# Minibinder variants against FAD synthase

The target is FAD synthase from the Parcubacteria group.

Target sequence: MVFGTFDGLHDGHLNFFKQARKLAVESFLIVSVARDKNVLKIKGKFPVFNEKKRIFLVKKCKLVDKAVLSGIENHIPHIIKENPNIIALGYDQKVYVRNLRKDLKNKGLIVKIARLNPYKKNIYKNNLLKIKR

Starting binder: QSPAQRRAWAAINALVAALNRRLRREQGRDDSPHRQRLIDDIARKFDQLYDAVDAWSRSPGADAELRARMRERLREFRAAVRRLQ

A model of the two together, with the target as the first chain:
Amino acid sequence: MVFGTFDGLHDGHLNFFKQARKLAVESFLIVSVARDKNVLKIKGKFPVFNEKKRIFLVKKCKLVDKAVLSGIENHIPHIIKENPNIIALGYDQKVYVRNLRKDLKNKGLIVKIARLNPYKKNIYKNNLLKIKR
Amino acid sequence: QSPAQRRAWAAINALVAALNRRLRREQGRDDSPHRQRLIDDIARKFDQLYDAVDAWSRSPGADAELRARMRERLREFRAAVRRLQ
Repeated sequence: MVFGTFDGLHDGHLNFFKQARKLAVESFLIVSVARDKNVLKIKGKFPVFNEKKRIFLVKKCKLVDKAVLSGIENHIPHIIKENPNIIALGYDQKVYVRNLRKDLKNKGLIVKIARLNPYKKNIYKNNLLKIKR
Repeated sequence: QSPAQRRAWAAINALVAALNRRLRREQGRDDSPHRQRLIDDIARKFDQLYDAVDAWSRSPGADAELRARMRERLREFRAAVRRLQ
């Protein structure tokens, strides 16, 4: 399972999806697309594409098996609902992995949390992806 | 990946999926500090097992030392799970 805004798909996103799929044999990639309201809170502005358009573009990507909208308040309930085996975080995604692992464990989900490499052609990307087994 | 690597990944994913189903069924039944410490240890052992399988899977040949380490981490993980009541 992976996370991001995905405000139009580009090569950095495709590389991120490819890396996430390589974490598992016969992977099933679930992508959590950030809601417009959460992007506004974090980035101080709305994305270029609204959440309906962003999730539609992600769903059309051949590397993506399932796309969902993120939780409004936090990620924990929708992560539990999707029941991933692996959460993949981008190199630049500011997540306290210890706290995320603890919160998920407390809700009955032991999951691997992996960091992905930056895309070398683009120094860093702000997008999240996840692989489900 | 080789067939052996695919089998190793499939095995650890099945073990954790079964554990997670059990943990969700039993949620709220026993919230004791002892049970929470056992679950914390299992989570650490799973992380170590995952990393050992990943290291073995990335080796160009089936490295015998990496495979032995993976088997040791599997024994430790299974032992930690058995301590849950």

All structures and binding outcomes here are computed predictions, not laboratory measurements.

1. Asp40→Arg replaces a residue in the binder's second helix that forms a salt bridge with target Lys105. The mutation is a predicted setback for binding. The variant cannot be placed reliably on the target, plausibly because two positive charges now meet. The starting design is kept.

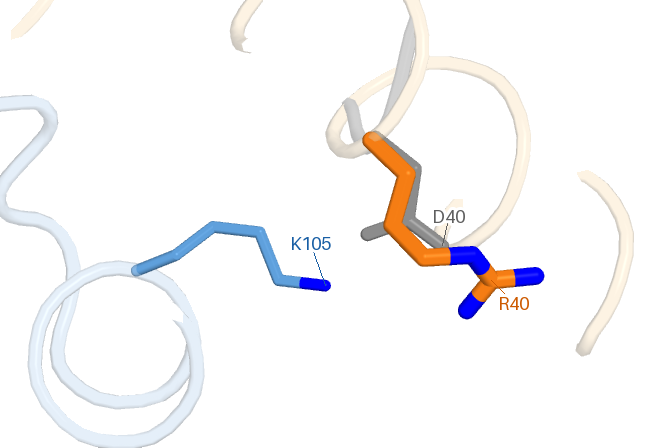
Asp40→Arg near target Lys105, overlaid on the earlier pose, with the old side chain gray, the new one orange and target residues blue. Each close-up shows one of several predicted models, with close polar atoms joined by dashes; the text follows the consensus of the predictions, so the two can differ.

2. Asn20→Ser + Asp40→Glu + Tyr50→Phe alters both helices. Asn20 and Tyr50 hydrogen-bond to the backbone of target Ile110 and Leu23, respectively, while Asp40 pairs with target Lys105. If the binder takes on these mutations, its engagement is expected to be impaired. No dependable complex emerges. Lost hydrogen bonds could be responsible, but no single mutation can be blamed.

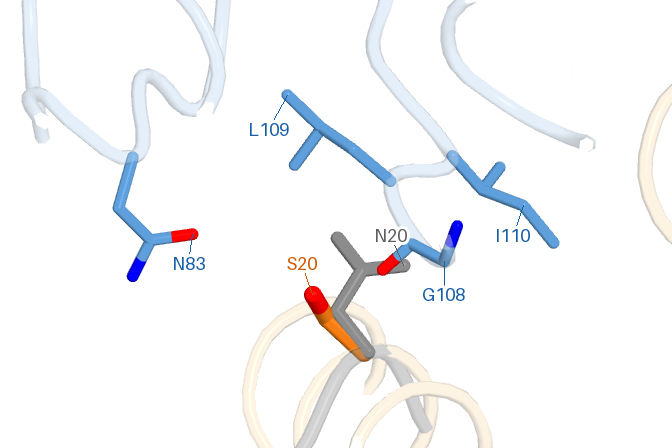
Asn20→Ser overlaid on the earlier pose, with target Asn83, Gly108, Leu109 and Ile110.

3. Val16→Ala trims a first-helix side chain resting on target Ile110. This variant is predicted to bind less tightly than the starting design. Its placement is uncertain, but alanine probably covers less of that hydrophobic residue.

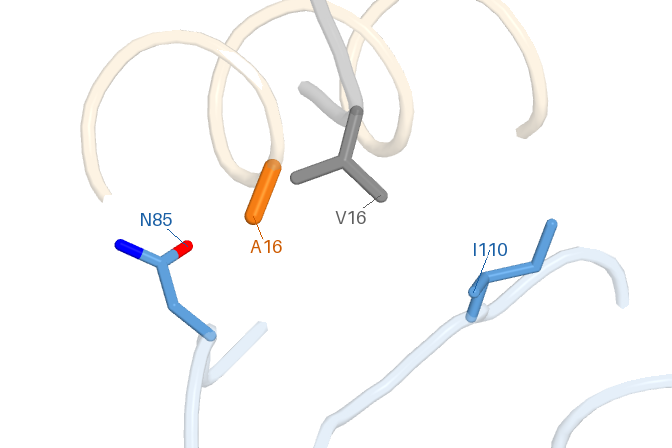
Val16→Ala with target Asn85 and Ile110.

4. Tyr50→Leu removes a ring that lies against target Ile86 and Lys112, along with its hydrogen-bonding hydroxyl. Predicted binding goes down. The new contacts are unresolved, though leucine presumably cannot match tyrosine's reach or flat surface.

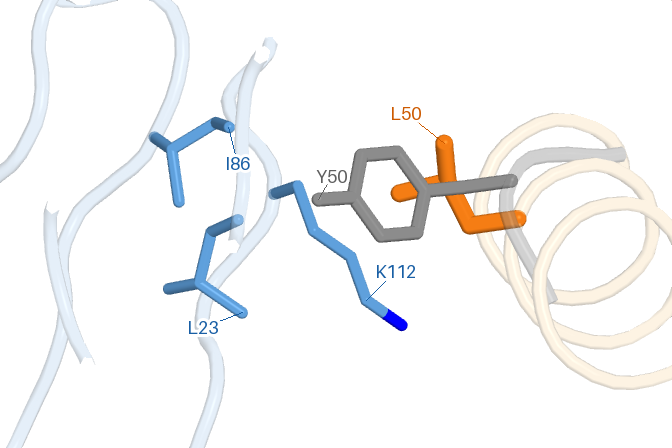
Tyr50→Leu overlaid on the earlier pose, with target Leu23, Ile86 and Lys112.

5. Gln27→Glu puts a charge on a binder loop residue that touches target Lys107. Introduced into this binder, it is expected to hinder binding. An acid near lysine looks attractive, and without a trustworthy structure the loss goes unexplained.

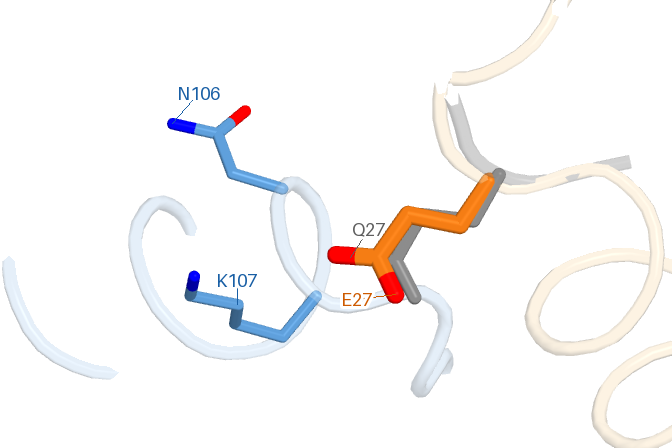
Gln27→Glu with target Asn106 and Lys107.

6. Asp47→His replaces a second-helix acid that bridges target Arg101 and Lys112. With this mutation, engagement is predicted to be impaired. No clear binding mode is found; a mostly neutral histidine is probably a poor partner for two positive charges.

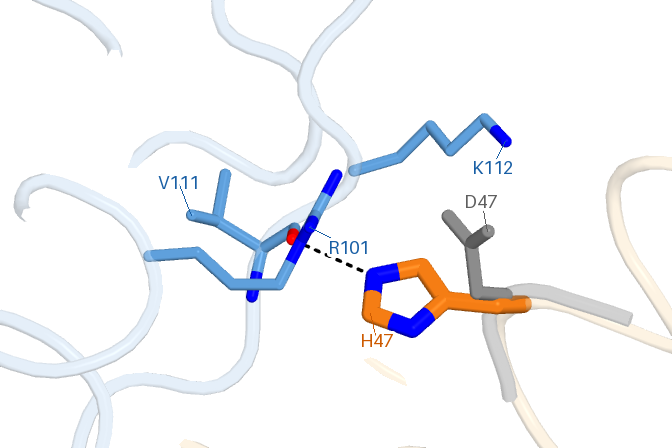
Asp47→His with target Arg101, Val111 and Lys112.

7. Leu23→Phe enlarges a first-helix residue lying against target Gly108 and Ile110. The variant is expected to bind less tightly than the starting design, which remains the best so far. Its geometry is uncertain, but the ring may crowd the target loop.

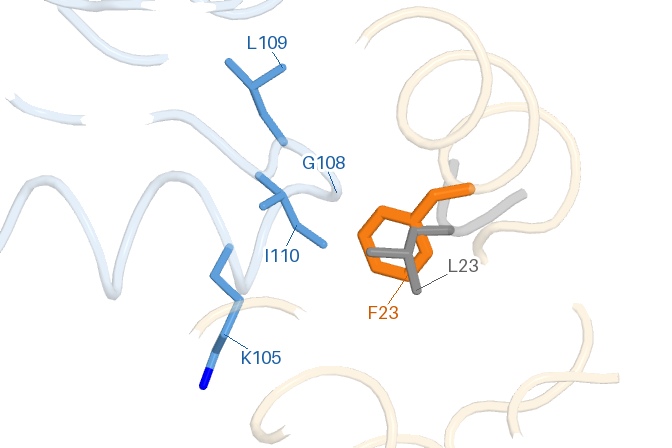
Leu23→Phe with target Lys105, Gly108, Leu109 and Ile110.

8. Ala10→Arg lengthens a first-helix residue that has no lasting contact with the target. Predicted binding goes up. Arg10 forms a salt bridge with target Glu26, suggesting that its length and charge extend the interface to this loop. The mutation is carried forward.

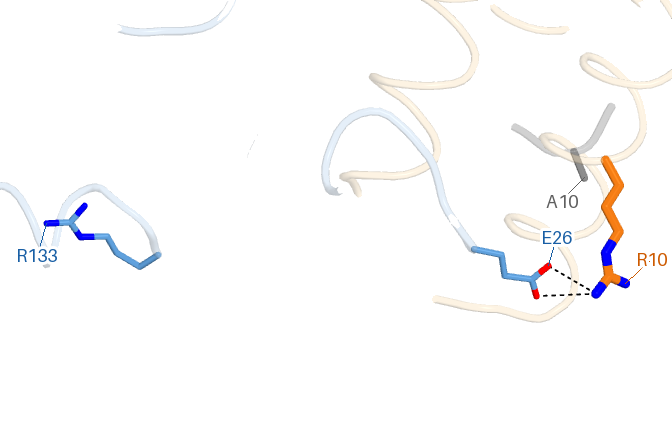
Ala10→Arg with target Glu26 and Arg133.

9. Ile39→Val shortens a second-helix residue that leans on target Lys105. The mutation is neutral for predicted binding. Valine keeps the contact, so the extra methyl group seems dispensable. The best design so far retains Ile39.

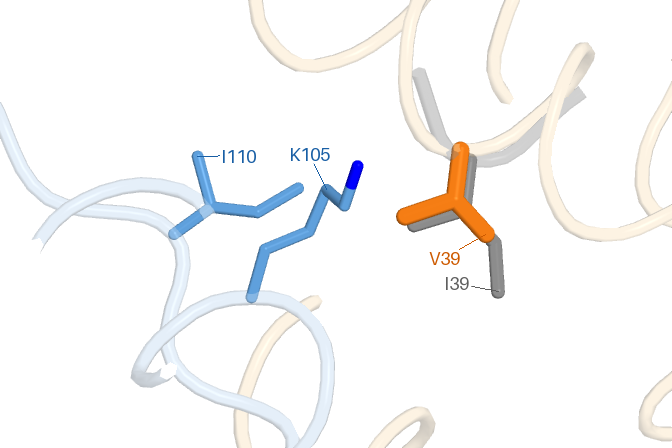
Ile39→Val with target Lys105 and Ile110.

10. Asp54→His changes a second-helix residue with no consistent target partner. If the binder takes it on, engagement is expected to be greatly enhanced. His54 hydrogen-bonds to the backbone of target Lys22 and rests against target Leu23, so the ring appears to supply both polar and packing interactions. Binder Arg6 and Trp9 also gain contacts around target Glu26, while other binder residues lose some along target Lys107 to Ile110. His54 is carried forward.

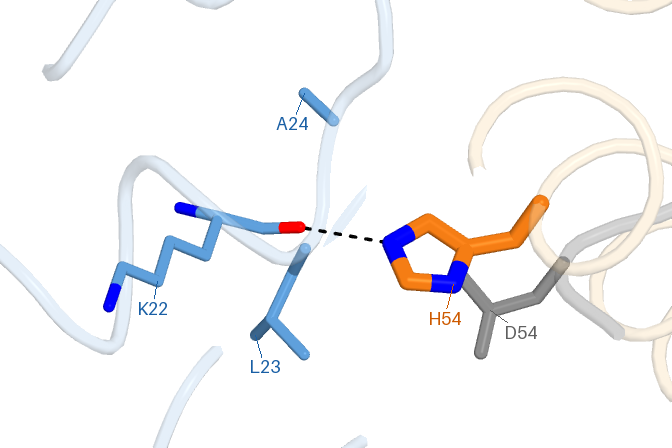
Asp54→His with target Lys22, Leu23 and Ala24.

11. In Trp9→Gln + Arg10→Asp + Gln36→Arg, the first-helix tryptophan covers target Ala24, Val25, Glu26 and Ile86, Arg10 pairs with target Glu26, and second-helix Gln36 grazes target Lys105 and Asn106. The variant is predicted to bind less tightly than the best design so far. Gln9 retains only target Val25, and neither Asp10 nor Arg36 finds a steady partner. Lost packing and the missing salt bridge may both contribute.

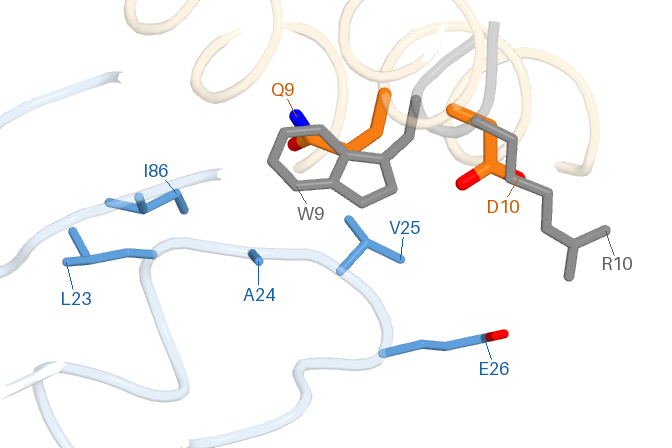
Trp9→Gln + Arg10→Asp with target Leu23 to Glu26 and Ile86.

12. Ile39→Ser substitutes a small polar residue for the hydrophobic one touching target Lys105. Predicted binding stays about level. Serine keeps that contact and adds a hydrogen bond to the lysine, perhaps offsetting its smaller surface. Ile39 stays.

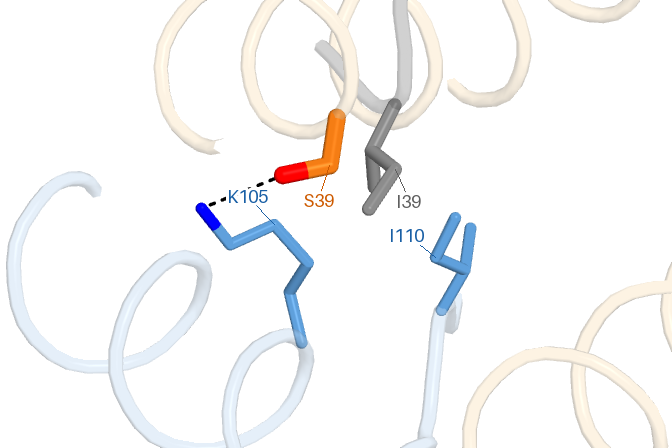
Ile39→Ser with target Lys105 and Ile110.

13. Tyr50→Asp puts an acid in place of the aromatic residue contacting target Leu23, Ile86 and Lys112. The mutation is a large predicted setback. Asp50 forms a salt bridge with target Lys112 but loses the other two partners. Together with the leucine result, this suggests that neither charge nor hydrophobicity alone replaces tyrosine.

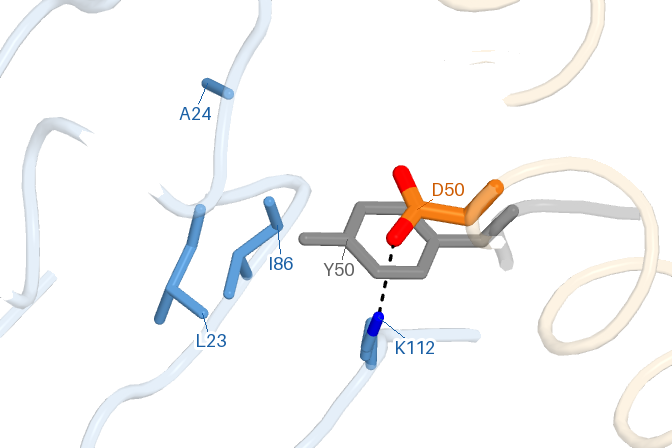
Tyr50→Asp with target Leu23, Ala24, Ile86 and Lys112.

14. Trp9→His + Arg24→Tyr + Ser57→Ile spans the interface. Trp9 covers the target's Val25 loop, first-helix Arg24 hydrogen-bonds to target Asn83 and the Gly108 backbone, and second-helix Ser57 brushes target Val25. With these mutations, engagement is predicted to be severely impaired. No reliable arrangement emerges. A smaller ring at position 9 and the loss of arginine's hydrogen bonds are possible causes, but the effects cannot be separated.

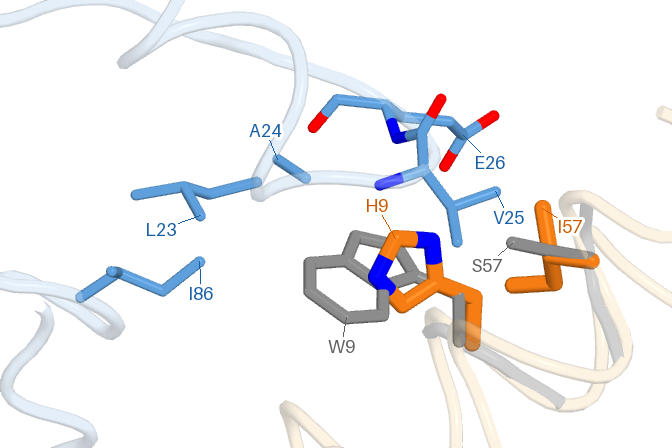
Trp9→His + Ser57→Ile overlaid on the earlier pose, with target Leu23 to Glu26 and Ile86.

15. Gln1→Ala + Ala17→Asn + Phe46→Ser changes a terminal residue touching target Val25, a first-helix residue without a stable partner, and a second-helix ring lying on target Ile110, Val111 and Lys112. The variant is predicted to bind more tightly than the best design so far. Asn17 hydrogen-bonds to target Asn85, and binder Trp9 to the backbone of target Glu26. Ala1 and Ser46 scarcely reach the target, and binder Val16 and Leu19 leave target Ile110. The new hydrogen bonds may outweigh the lost packing, though no mutation is tested alone. All three are carried forward.

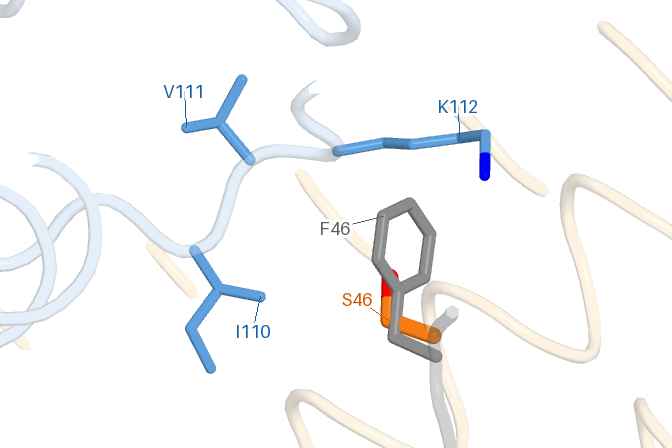
Phe46→Ser with target Ile110, Val111 and Lys112.

16. Gln27→Ile replaces the loop residue that now hydrogen-bonds to the backbone of target Asn106 and touches target Lys107. Predicted binding holds roughly steady. Isoleucine keeps only the lysine contact, so the hydrogen bond may contribute little. Gln27 is retained.

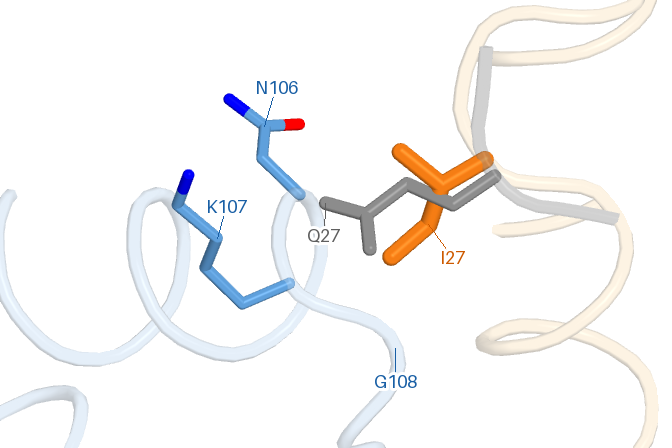
Gln27→Ile with target Asn106, Lys107 and Gly108.

17. Asn17→Ile exchanges the amide bonded to target Asn85 for a branched hydrocarbon. Introduced into this binder, it is a predicted setback. Ile17 only skims target Asn83 and Asn85, which supports the idea that this polar patch prefers a hydrogen-bonding partner.

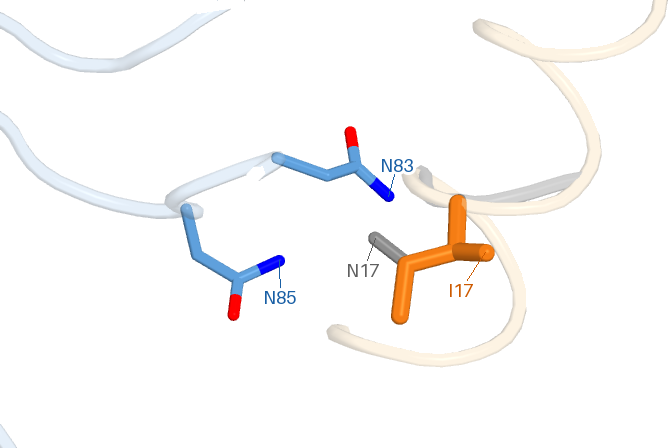
Asn17→Ile with target Asn83 and Asn85.

18. Arg24→Thr + Ile39→Tyr + Ser57→Leu changes residues that contact target Gly108, Lys105 and Val25, respectively. Predicted binding falls sharply. Tyr39 gains hydrogen bonds to the backbone of target Leu104 and Leu109, and Leu57 still touches target Val25. However, Thr24 loses the bond to target Gly108, and binder Trp9 loses its bond to target Glu26. These losses may outweigh the gains, although the cause cannot be assigned to one mutation.

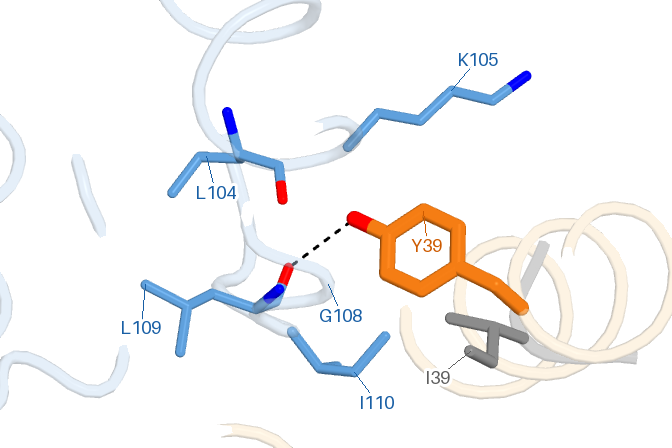
Ile39→Tyr with target Leu104, Lys105, Gly108, Leu109 and Ile110.

The best design overall is design 15, which carries Gln1→Ala + Ala10→Arg + Ala17→Asn + Phe46→Ser + Asp54→His. It is predicted to bind far better than the start, with a confidently modelled interface.

Final binder: ASPAQRRAWRAINALVNALNRRLRREQGRDDSPHRQRLIDDIARKSDQLYDAVHAWSRSPGADAELRARMRERLREFRAAVRRLQ

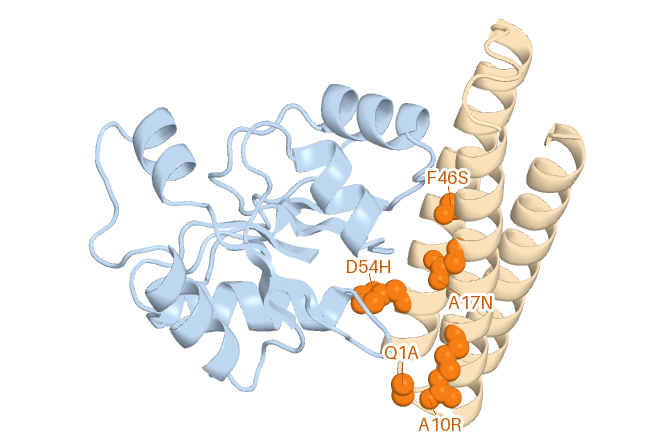
The final complex, with the target pale blue, the binder pale orange and side chains that differ from the start as orange spheres.

The predictions favor a binder that holds both the target's Ala24 to Glu26 loop and its Gly108 to Ile110 loop. On the binder's first helix, this means Arg10 opposite target Glu26, a hydrogen-bonding Asn17 beside target Asn85, and leucine rather than phenylalanine at position 23. Valine is preferred to alanine at position 16, at least in the starting design. The large ring of Trp9 and the backbone hydrogen bonds made by Asn20 and Arg24 also appear useful, though these residues are changed only in combinations.

On the second helix, the predictions favor acids at positions 40 and 47, facing target Lys105 and Arg101, and the polar rings of Tyr50 and His54. Binder position 39 tolerates valine or serine, and loop position 27 tolerates isoleucine. The predictions argue against glutamate at 27, isoleucine at 17, leucine or aspartate at 50, and removing or reversing the charges that pair with the target.